# Reading a minibinder interface against an FMN-binding domain, swap by swap

The starting design was a 71-residue helical minibinder, modelled with its N-terminal loop and first helix lying across an FMN-binding domain-containing protein from Mobiluncus mulieris. The structures and the effect of every swap came from computational prediction, not from measurement.

Target sequence: MSHEKPKPTRKAAALGALTLAVSSTMLTGCSQSLDASVCKDGTYEGQSQPAPDGQHALIKFTVKGQKVTTAKFTVIDEHGRPHDGEYGKTTTGHTDGKFYQRAQRAVGAEPQYAQKFVETSDADKVEVIAGASISHGLFQSAVEDALGKCG

Starting binder: DPFALENIDPDDLFFLQRNFINRGNLNSARRVLDHFLANAGGREDDDYQEMARTLARAEAAQAAAGEAPLD

The two are predicted to dock like this:
């Protein structure tokens, strides 16, 4: 297992002089695994980094027996509102052709990312759905955040 | 980077460009349009033409108002 977690090993605490433990593990930007099956049983939550248009996302999932057993993925628009049937409407509440259709295609695809995460337990194995590529990035970013809490 | 423009499919590029225009960030909207032209659809593509028209209108309106474009 290449992503070795530090085991609680007894370090020589003060070998006759003060020593500074330098632990510079450059772990996060290199090869963060999105495999939740390595987490111990429990419930995990994560928040994505923002997308370029200011949206972000939340993931909540449970791990039991080295598998993701439930998952909920929620995308939040730049105004703090969860994606629903209103996402993509004009400021006067009208639906504007392609813009609204594209927005609603993403809304419809987003629950599938949670479903595929349950099927795979590994967000790297969840493929992009056409018309929801920004949401896919939010999903992976939210899972990455949650896995930083995996113990 | 999952948000690099090469990782965003054409329908999402259309949506993203419109959001930049709506926020007054016309420089970013131009970058998305140029990327779309180079990588998603050519200049005869209906989405490209709509994106280009919408951006040109926004740029003209901003110039008439005397505002500098946002980065």
């Amino acid at each position: 297992m290449s992503h070795e977690k530090p085991k609680p090993t007894r370090k020589a605490a003060a070998l006759g002089a003060l020593t500074l433990a330098v632990s510079s593990t450059m772990l996060t930007g290199c090869s963060q695994s999105l495999d939740a099956s390595v987490c111990k049983d429990g419930t995990y939550e994560g928040q994505s980094q923002p997308a370029p248009d200011g949206q972000h996302a939340l993931i909540k999932f449970t791990v039991k027996g080295q598998k993701v057993t439930t998952a909920k993925f929620t995308v939040i628009d730049e105004h703090g509102r969860p994606h629903d049937g209103e996402y993509g409407k004009t400021t006067t509440g009208h639906t504007d052709g392609k813009f609204y259709q594209r927005a609603q295609r993403a809304v419809g695809a987003e629950p599938q990312y949670a479903q595929k995460f349950v099927e795979t337990s590994d967000a790297d194995k969840v493929e992009v759905i056409a018309g929801a590529s920004i949401s896919h990035g939010l999903f992976q970013s939210a899972v990455e955040d949650a896995l930083g809490k995996c113990g | 980077d999952p948000f690099a423009l090469e990782n965003i499919d054409p329908d999402d590029l259309f949506f993203l460009q419109r959001n930049f225009i709506n926020r007054g960030n016309l420089n970013s909207a131009r970058r998305v349009l140029d990327h779309f032209l180079a990588n998603a659809g050519g200049r005869e593509d209906d989405d490209y033409q709509e994106m280009a028209r919408t951006l040109a209108r926004a740029e003209a309106a901003q110039a008439a108002a005397g505002e500098a474009p946002l980065d």

In the binder's loop, P2 touched target G137, I8 touched target I134, and F3 lay among target Q49, A51, P52, I134, G137 and L138. Binder D9 and D12 hydrogen-bonded to the target's G131–S133 stretch, where a loop runs into a helix.

Along helix 1, binder F14, F15 and R18 covered target Y87, K98, F99 and A103, while binder L16, N19 and F20 met the target loop at P52 and D53. Binder D11, along with D47 and E50 in helix 3, formed salt bridges to a basic patch of target K98, R102 and R105.

Each trial was built on and compared with the reference, meaning the best design so far, initially this one.

## 1. D9Y+D12W

D9Y+D12W was predicted to weaken binding severely, and the variant could not be placed reliably. Both aspartates had hydrogen-bonded around target G131 and S133. Small carboxylates suit the exposed backbone at the start of a helix, and bulky rings probably could not reproduce that fit.

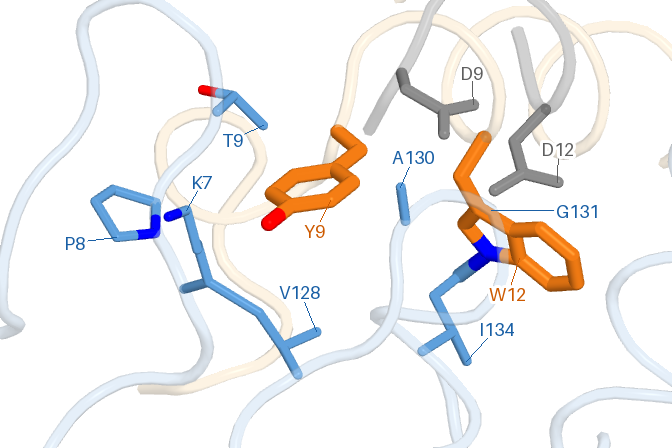
D9Y+D12W with target A130, G131 and I134, showing old side chains in gray, new ones in orange and target residues in blue. Only one of the repeated predictions is pictured each time, with dashes for its possible hydrogen bonds; the description keeps to bonds found in a majority of the models.

## 2. F14A

Trimming helix 1 with F14A weakened predicted binding. The ring had rested against target K98, whereas alanine only grazed target R102. Binder D11 also lost its salt bridge to target R105. The ring likely helped by covering the lysine's hydrocarbon stem.

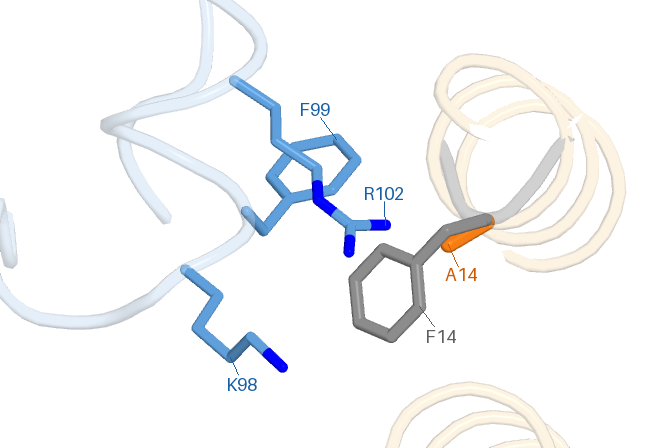
F14A beside target K98, F99 and R102.

## 3. D12I+F15Y

Binding was predicted to weaken with D12I+F15Y. Isoleucine still contacted target G131 and I134 but gave up the hydrogen bonds to S133. Tyrosine stayed against target F99 and A103 and exchanged Y87 for R102. The missing hydrogen bonds were a plausible cause, though neither swap was tested alone.

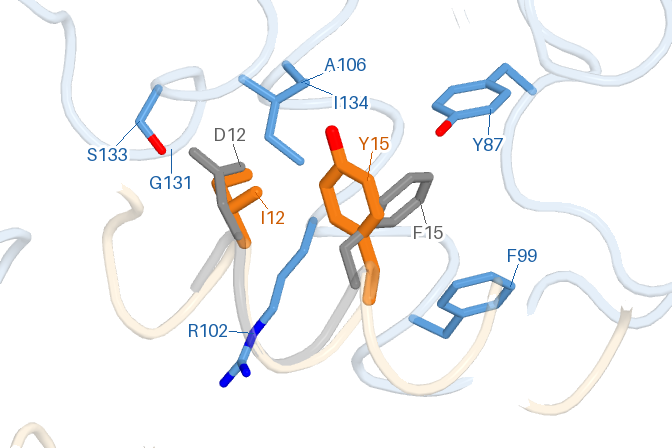
D12I+F15Y near target Y87, F99, R102 and S133, with the old binder overlaid on the new pose.

## 4. D47E

D47E, in helix 3, was predicted to weaken binding. Aspartate had paired with target K98 and R102, but glutamate kept only R102. Since the charge was unchanged, the extra methylene probably put the carboxylate in a poorer position.

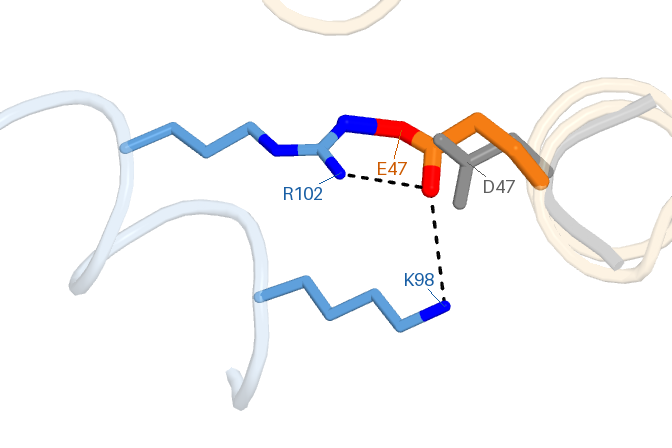
D47E with target K98 and R102.

## 5. P2S+F3V

With P2S+F3V, predicted binding weakened sharply, and no dependable pose emerged. Proline had touched target G137, while phenylalanine had spanned the surface from target A51 and P52 to L138. Valine may have been too short for that patch, and serine may have loosened the binder's loop.

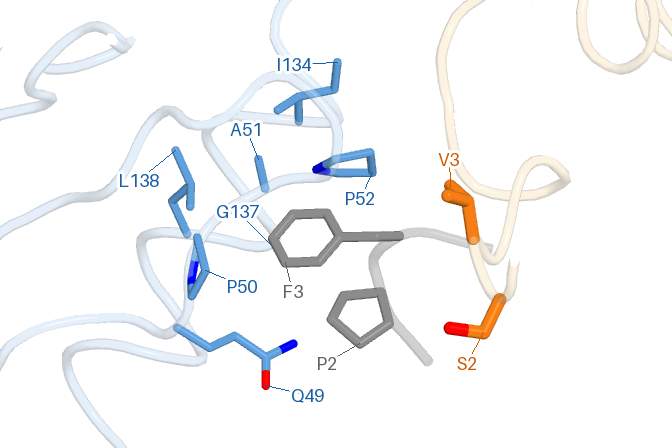
P2S+F3V overlaid on the earlier pose, near target A51, P52, G137 and L138.

## 6. D11Q

D11Q left predicted binding essentially unchanged and was not kept. Glutamine remained against target R102, and a hydrogen bond to target R105 took the place of the salt bridges. A negative charge therefore seemed dispensable at this helix 1 position.

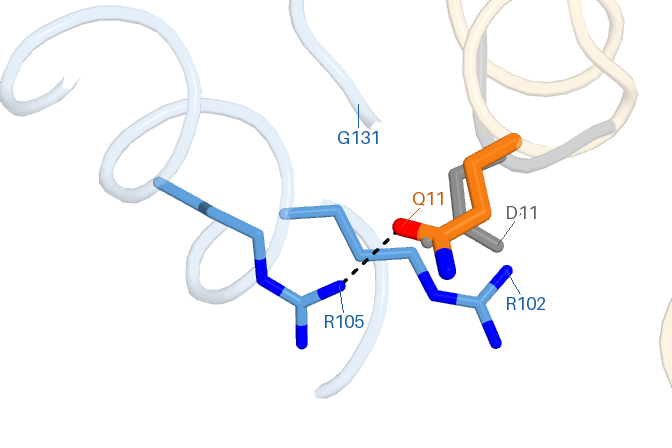
D11Q beside target R102, R105 and G131.

## 7. F3L+D9E

The loop swaps F3L+D9E were predicted to weaken binding. Glutamate preserved the aspartate's contacts with target G131 and S133. Leucine reached target A51, G137 and L138 but no longer Q49, P52 or I134. That smaller footprint suggested F3L as the cause, without excluding a cost from D9E.

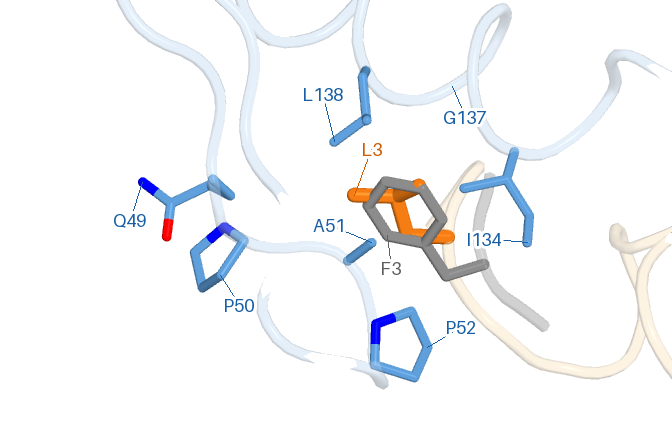
F3L among target A51, P52, I134, G137 and L138.

## 8. F3D+L16F

F3D+L16F greatly weakened predicted binding, leaving no trustworthy pose. Aspartate put a charge where the ring had covered a mostly nonpolar patch, and stripping water from a carboxylate is costly. The larger side chain at binder position 16 may also have crowded target D53, which leucine had touched.

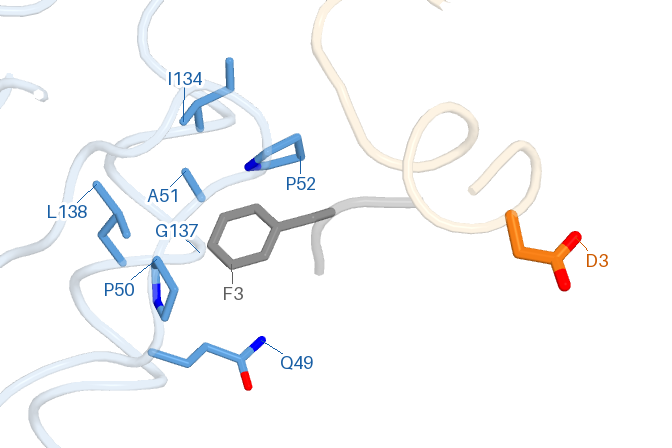
F3D overlaid on the earlier pose, near target A51, P52, I134 and L138.

## 9. I8E+D11N

Predicted binding was much weaker with I8E+D11N, and the binder's placement became uncertain. I8E replaced a hydrophobic neighbour of target I134 with a charge, while D11N removed the charge facing target R102 and R105. Because neutral D11Q had been tolerated, I8E seemed the likelier problem.

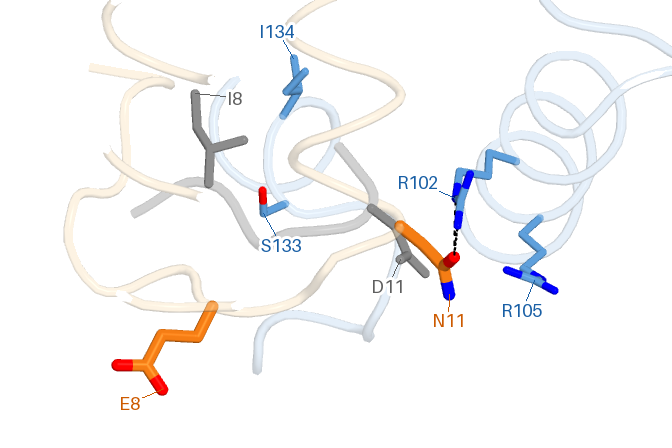
I8E+D11N with target R102, R105, S133 and I134.

## 10. I8N+D12T

I8N+D12T was predicted to weaken binding drastically, with no reliable complex to inspect. Both original residues had leaned on target I134, and the aspartate had also hydrogen-bonded to target S133. Polar asparagine and uncharged threonine may have undermined the packing and the hydrogen bonding together.

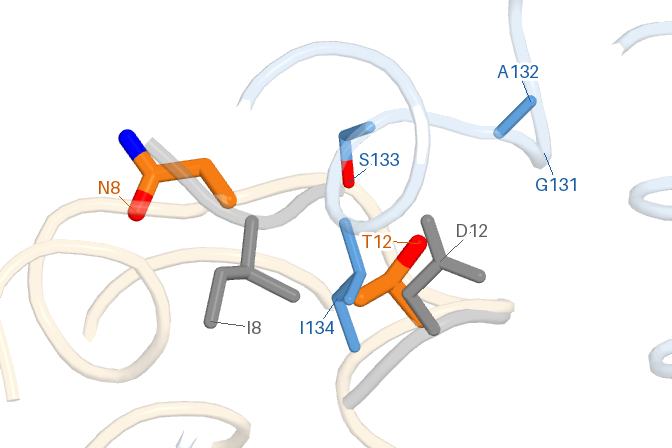
I8N+D12T overlaid on the earlier pose, beside target G131, A132, S133 and I134.

## 11. D47Y+E50W

In helix 3, D47Y+E50W brought a large predicted weakening of binding, and no convincing pose remained. The acids had formed salt bridges with target K98 and, for binder D47, also with target R102. Aromatic rings can sit against basic side chains, but here they apparently could not replace charge pairing.

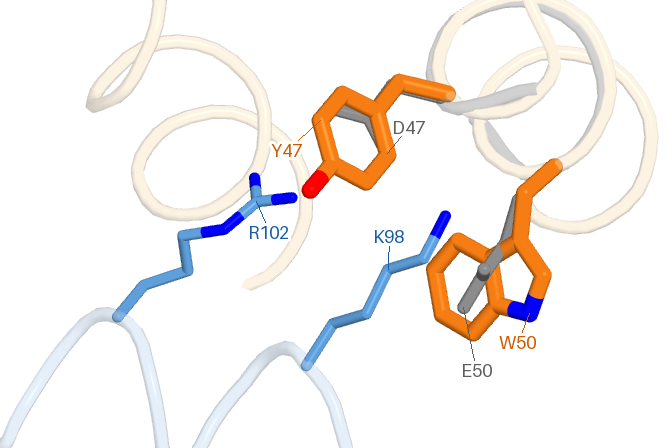
D47Y+E50W overlaid on the earlier pose, with target K98 and R102.

## 12. F15L

F15L was predicted to strengthen binding greatly, and this variant became the reference. Leucine kept target F99 and A103 and traded Y87 for R102, while binder D12 gained packing against target A132 and S133.

Tyrosine had made the same trade in trial 3, alongside D12I, so the partners alone said little. Perhaps the smaller leucine let helix 1 seat more snugly. Binder F3 lost touch with target Q49 and I134, suggesting those contacts were not essential.

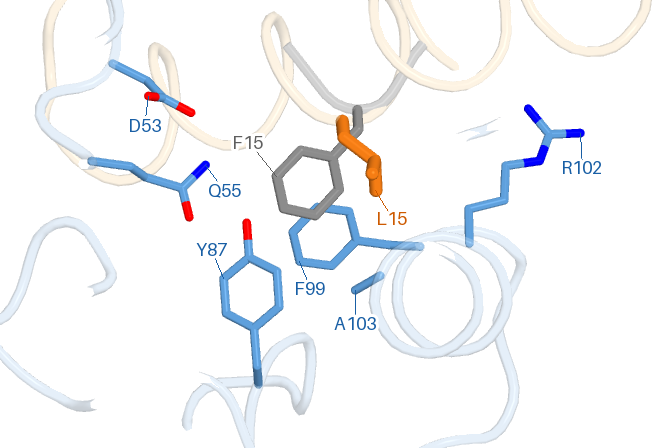
F15L among target Y87, F99, R102 and A103.

## 13. F3S

On the F15L background, F3S was predicted to weaken binding steeply. Phenylalanine had covered target A51, P52, G137 and L138, whereas serine made no lasting contact. Packing was also lost farther along the binder, at D12, L16 and R23. This single swap gave the clearest evidence that the ring served as an anchor.

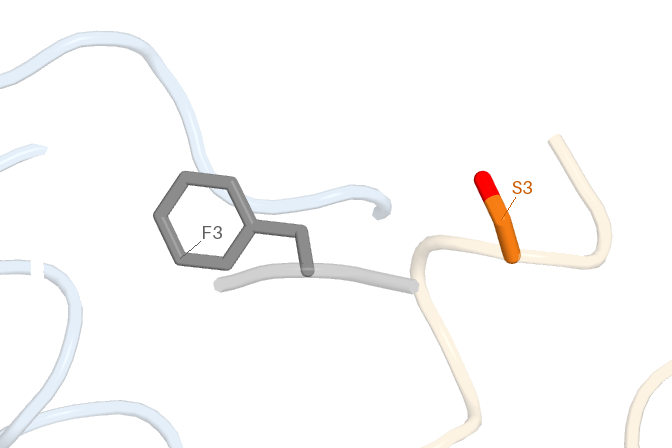
F3S, with the old binder overlaid on the new pose and no target residues drawn.

## 14. D11Y+R23Q

D11Y+R23Q strengthened predicted binding, and both swaps joined F15L in the reference. Tyrosine lay against target R102 and R105 in place of the salt bridges, a reasonable fit because arginine packs well against aromatic rings.

Farther along helix 1, glutamine kept the old arginine's hydrogen bond to the target D53 backbone and replaced its packing on target D53 and E78 with a hydrogen bond to E78. Either swap, or both, could have supplied the gain.

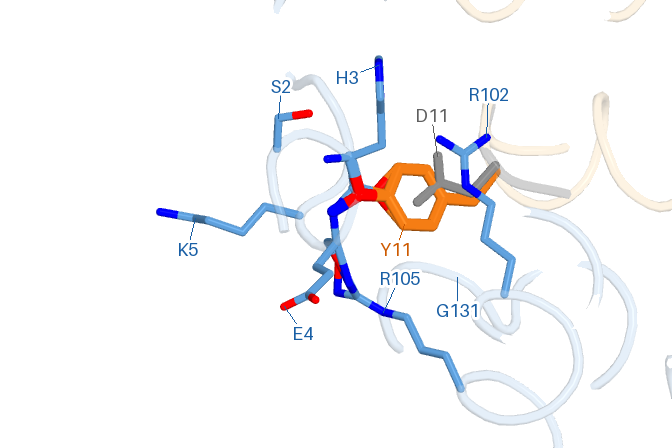
D11Y near target R102, R105 and G131, with the old binder overlaid on the new pose.

## 15. F3W+N39D

Binding was predicted to weaken greatly with F3W+N39D. Tryptophan retained the phenylalanine's partners and added target I134, while binder position 39, in helix 2, had no persistent target contact before or after. The contacts did not explain the loss.

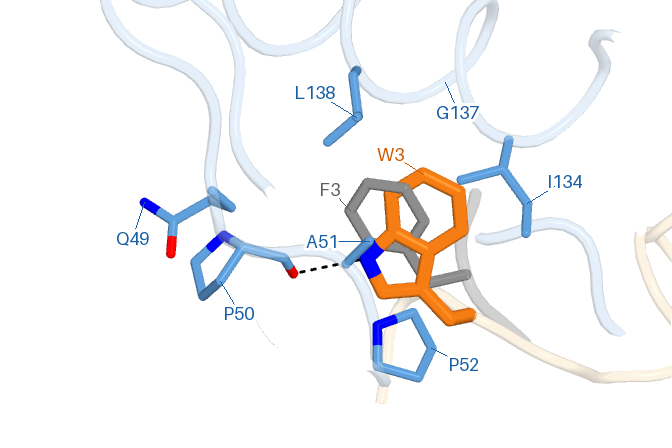
F3W among target A51, P52, I134, G137 and L138.

## 16. F3W+Y11H

F3W+Y11H also weakened predicted binding by a wide margin. Tryptophan made the same contacts as in trial 15. Histidine stayed against target R102 and hydrogen-bonded to target R105 instead of packing against it. As the swap shared by both trials, F3W was the natural suspect, perhaps because its larger ring fitted awkwardly, but it was never tested alone.

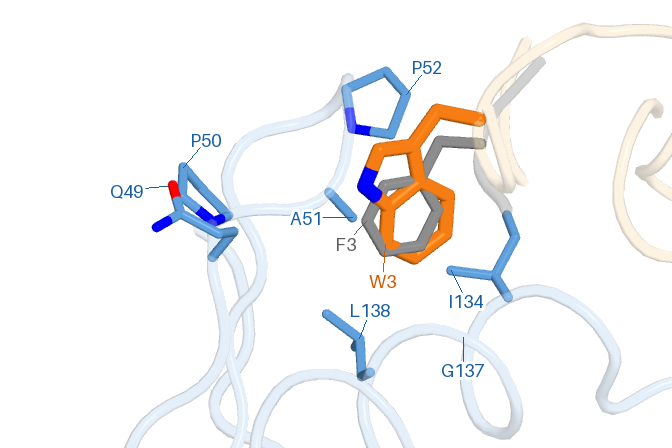
F3W with target Q49, A51, P52, I134 and L138.

## 17. D12L+L16N

For D12L+L16N, the prediction was much weaker binding, without a credible pose. Leucine's side chain could not make the aspartate's hydrogen bonds to target S133 and the A132 backbone. Asparagine, meanwhile, replaced a leucine that had touched target D53 and I134. Either change in polarity could have contributed.

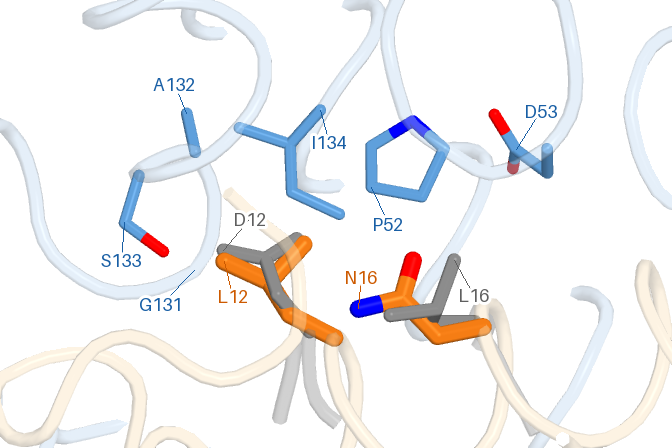
D12L+L16N overlaid on the earlier pose, near target D53, A132, S133 and I134.

## 18. I8E+F14W

I8E+F14W was predicted to weaken binding heavily, and the binder's position was left unresolved. Isoleucine had contacted target I134, and phenylalanine target K98 and F99. The result fitted the earlier losses with polar residues at binder position 8, although tryptophan's bulk may also have mattered.

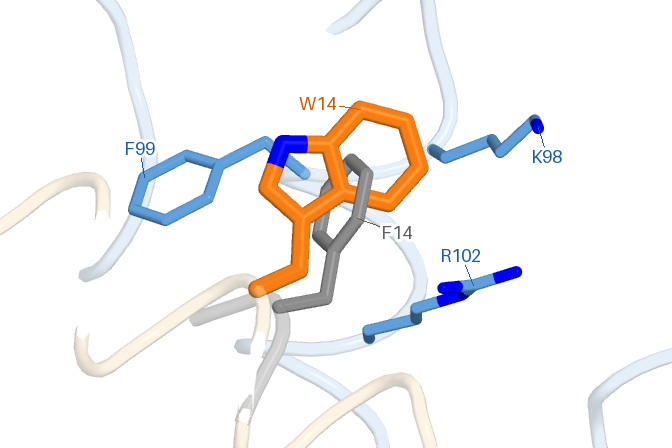
F14W overlaid on the earlier pose, beside target K98, F99 and R102.

## 19. N25R+A40V

N25R+A40V was predicted to strengthen binding, and both swaps were kept. Neither position had previously held a steady contact. From a binder loop, arginine now hydrogen-bonded to the backbone of target P52. In helix 2, valine rested against target R10 and formed a backbone-to-backbone hydrogen bond with target K11.

The wider interface probably outweighed the packing lost between binder D12 and target G131, and between binder L16 and target I134. The two swaps' contributions were not separated.

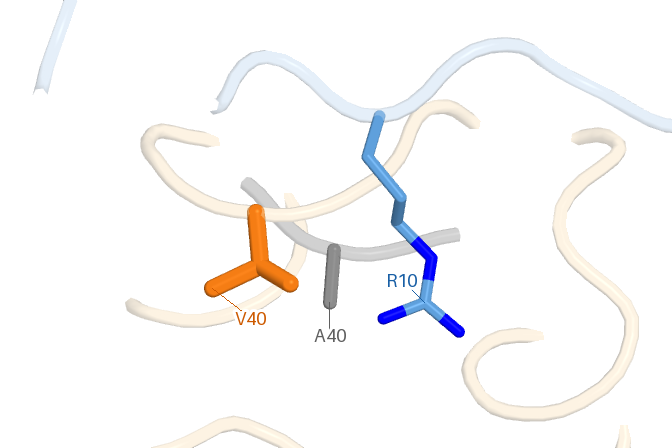
A40V beside target R10.

## What this target wants from a binder

The best design overall carried D11Y+F15L+R23Q+N25R+A40V. It was predicted to bind far more strongly than the start, with a confidently modelled interface.

Final binder: DPFALENIDPYDLFLLQRNFINQGRLNSARRVLDHFLANVGGREDDDYQEMARTLARAEAAQAAAGEAPLD

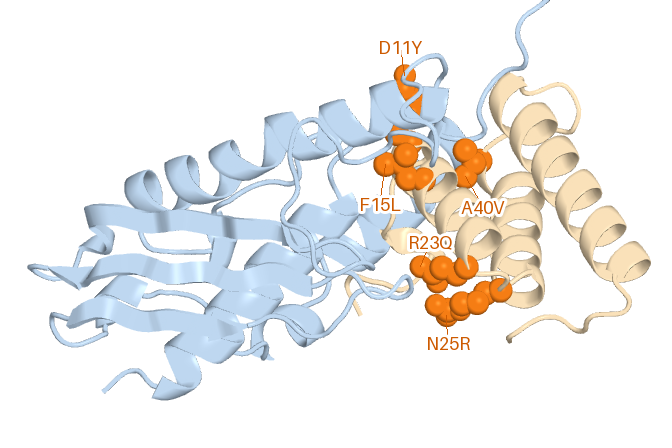
The whole final complex, with the target in pale blue, the binder in pale orange and side chains that differ from the start as orange spheres.

The predictions favored hydrophobic anchors in the binder's N-terminal loop: phenylalanine at position 3, against target A51, P52, G137 and L138, and isoleucine at position 8, against target I134. Beside these, they favored binder D9 and D12 as compact hydrogen-bonding partners for target G131–S133. Of these positions, only 3 was tested by itself.

Against the target helix carrying F99, they preferred the binder's phenylalanine over alanine at 14, but leucine over phenylalanine at 15. Target K98 and R102 were best matched by binder D47 and E50, with side-chain length mattering at 47. Binder position 11 did not need a charge and accepted glutamine or, together with R23Q, tyrosine. At the edges, binder Q23 and R25 offered hydrogen bonds to the target's P52–D53 backbone, and binder V40 reached target R10 and K11, though each arrived as part of a pair.

The predictions disfavored variants that shrank or enlarged the ring at binder position 3, made position 8 polar, removed the carboxylate at 12, or replaced the helix 3 acids with aromatics. Touching more of the target was no guarantee of stronger predicted binding, since size and polarity also appeared to need matching to each patch.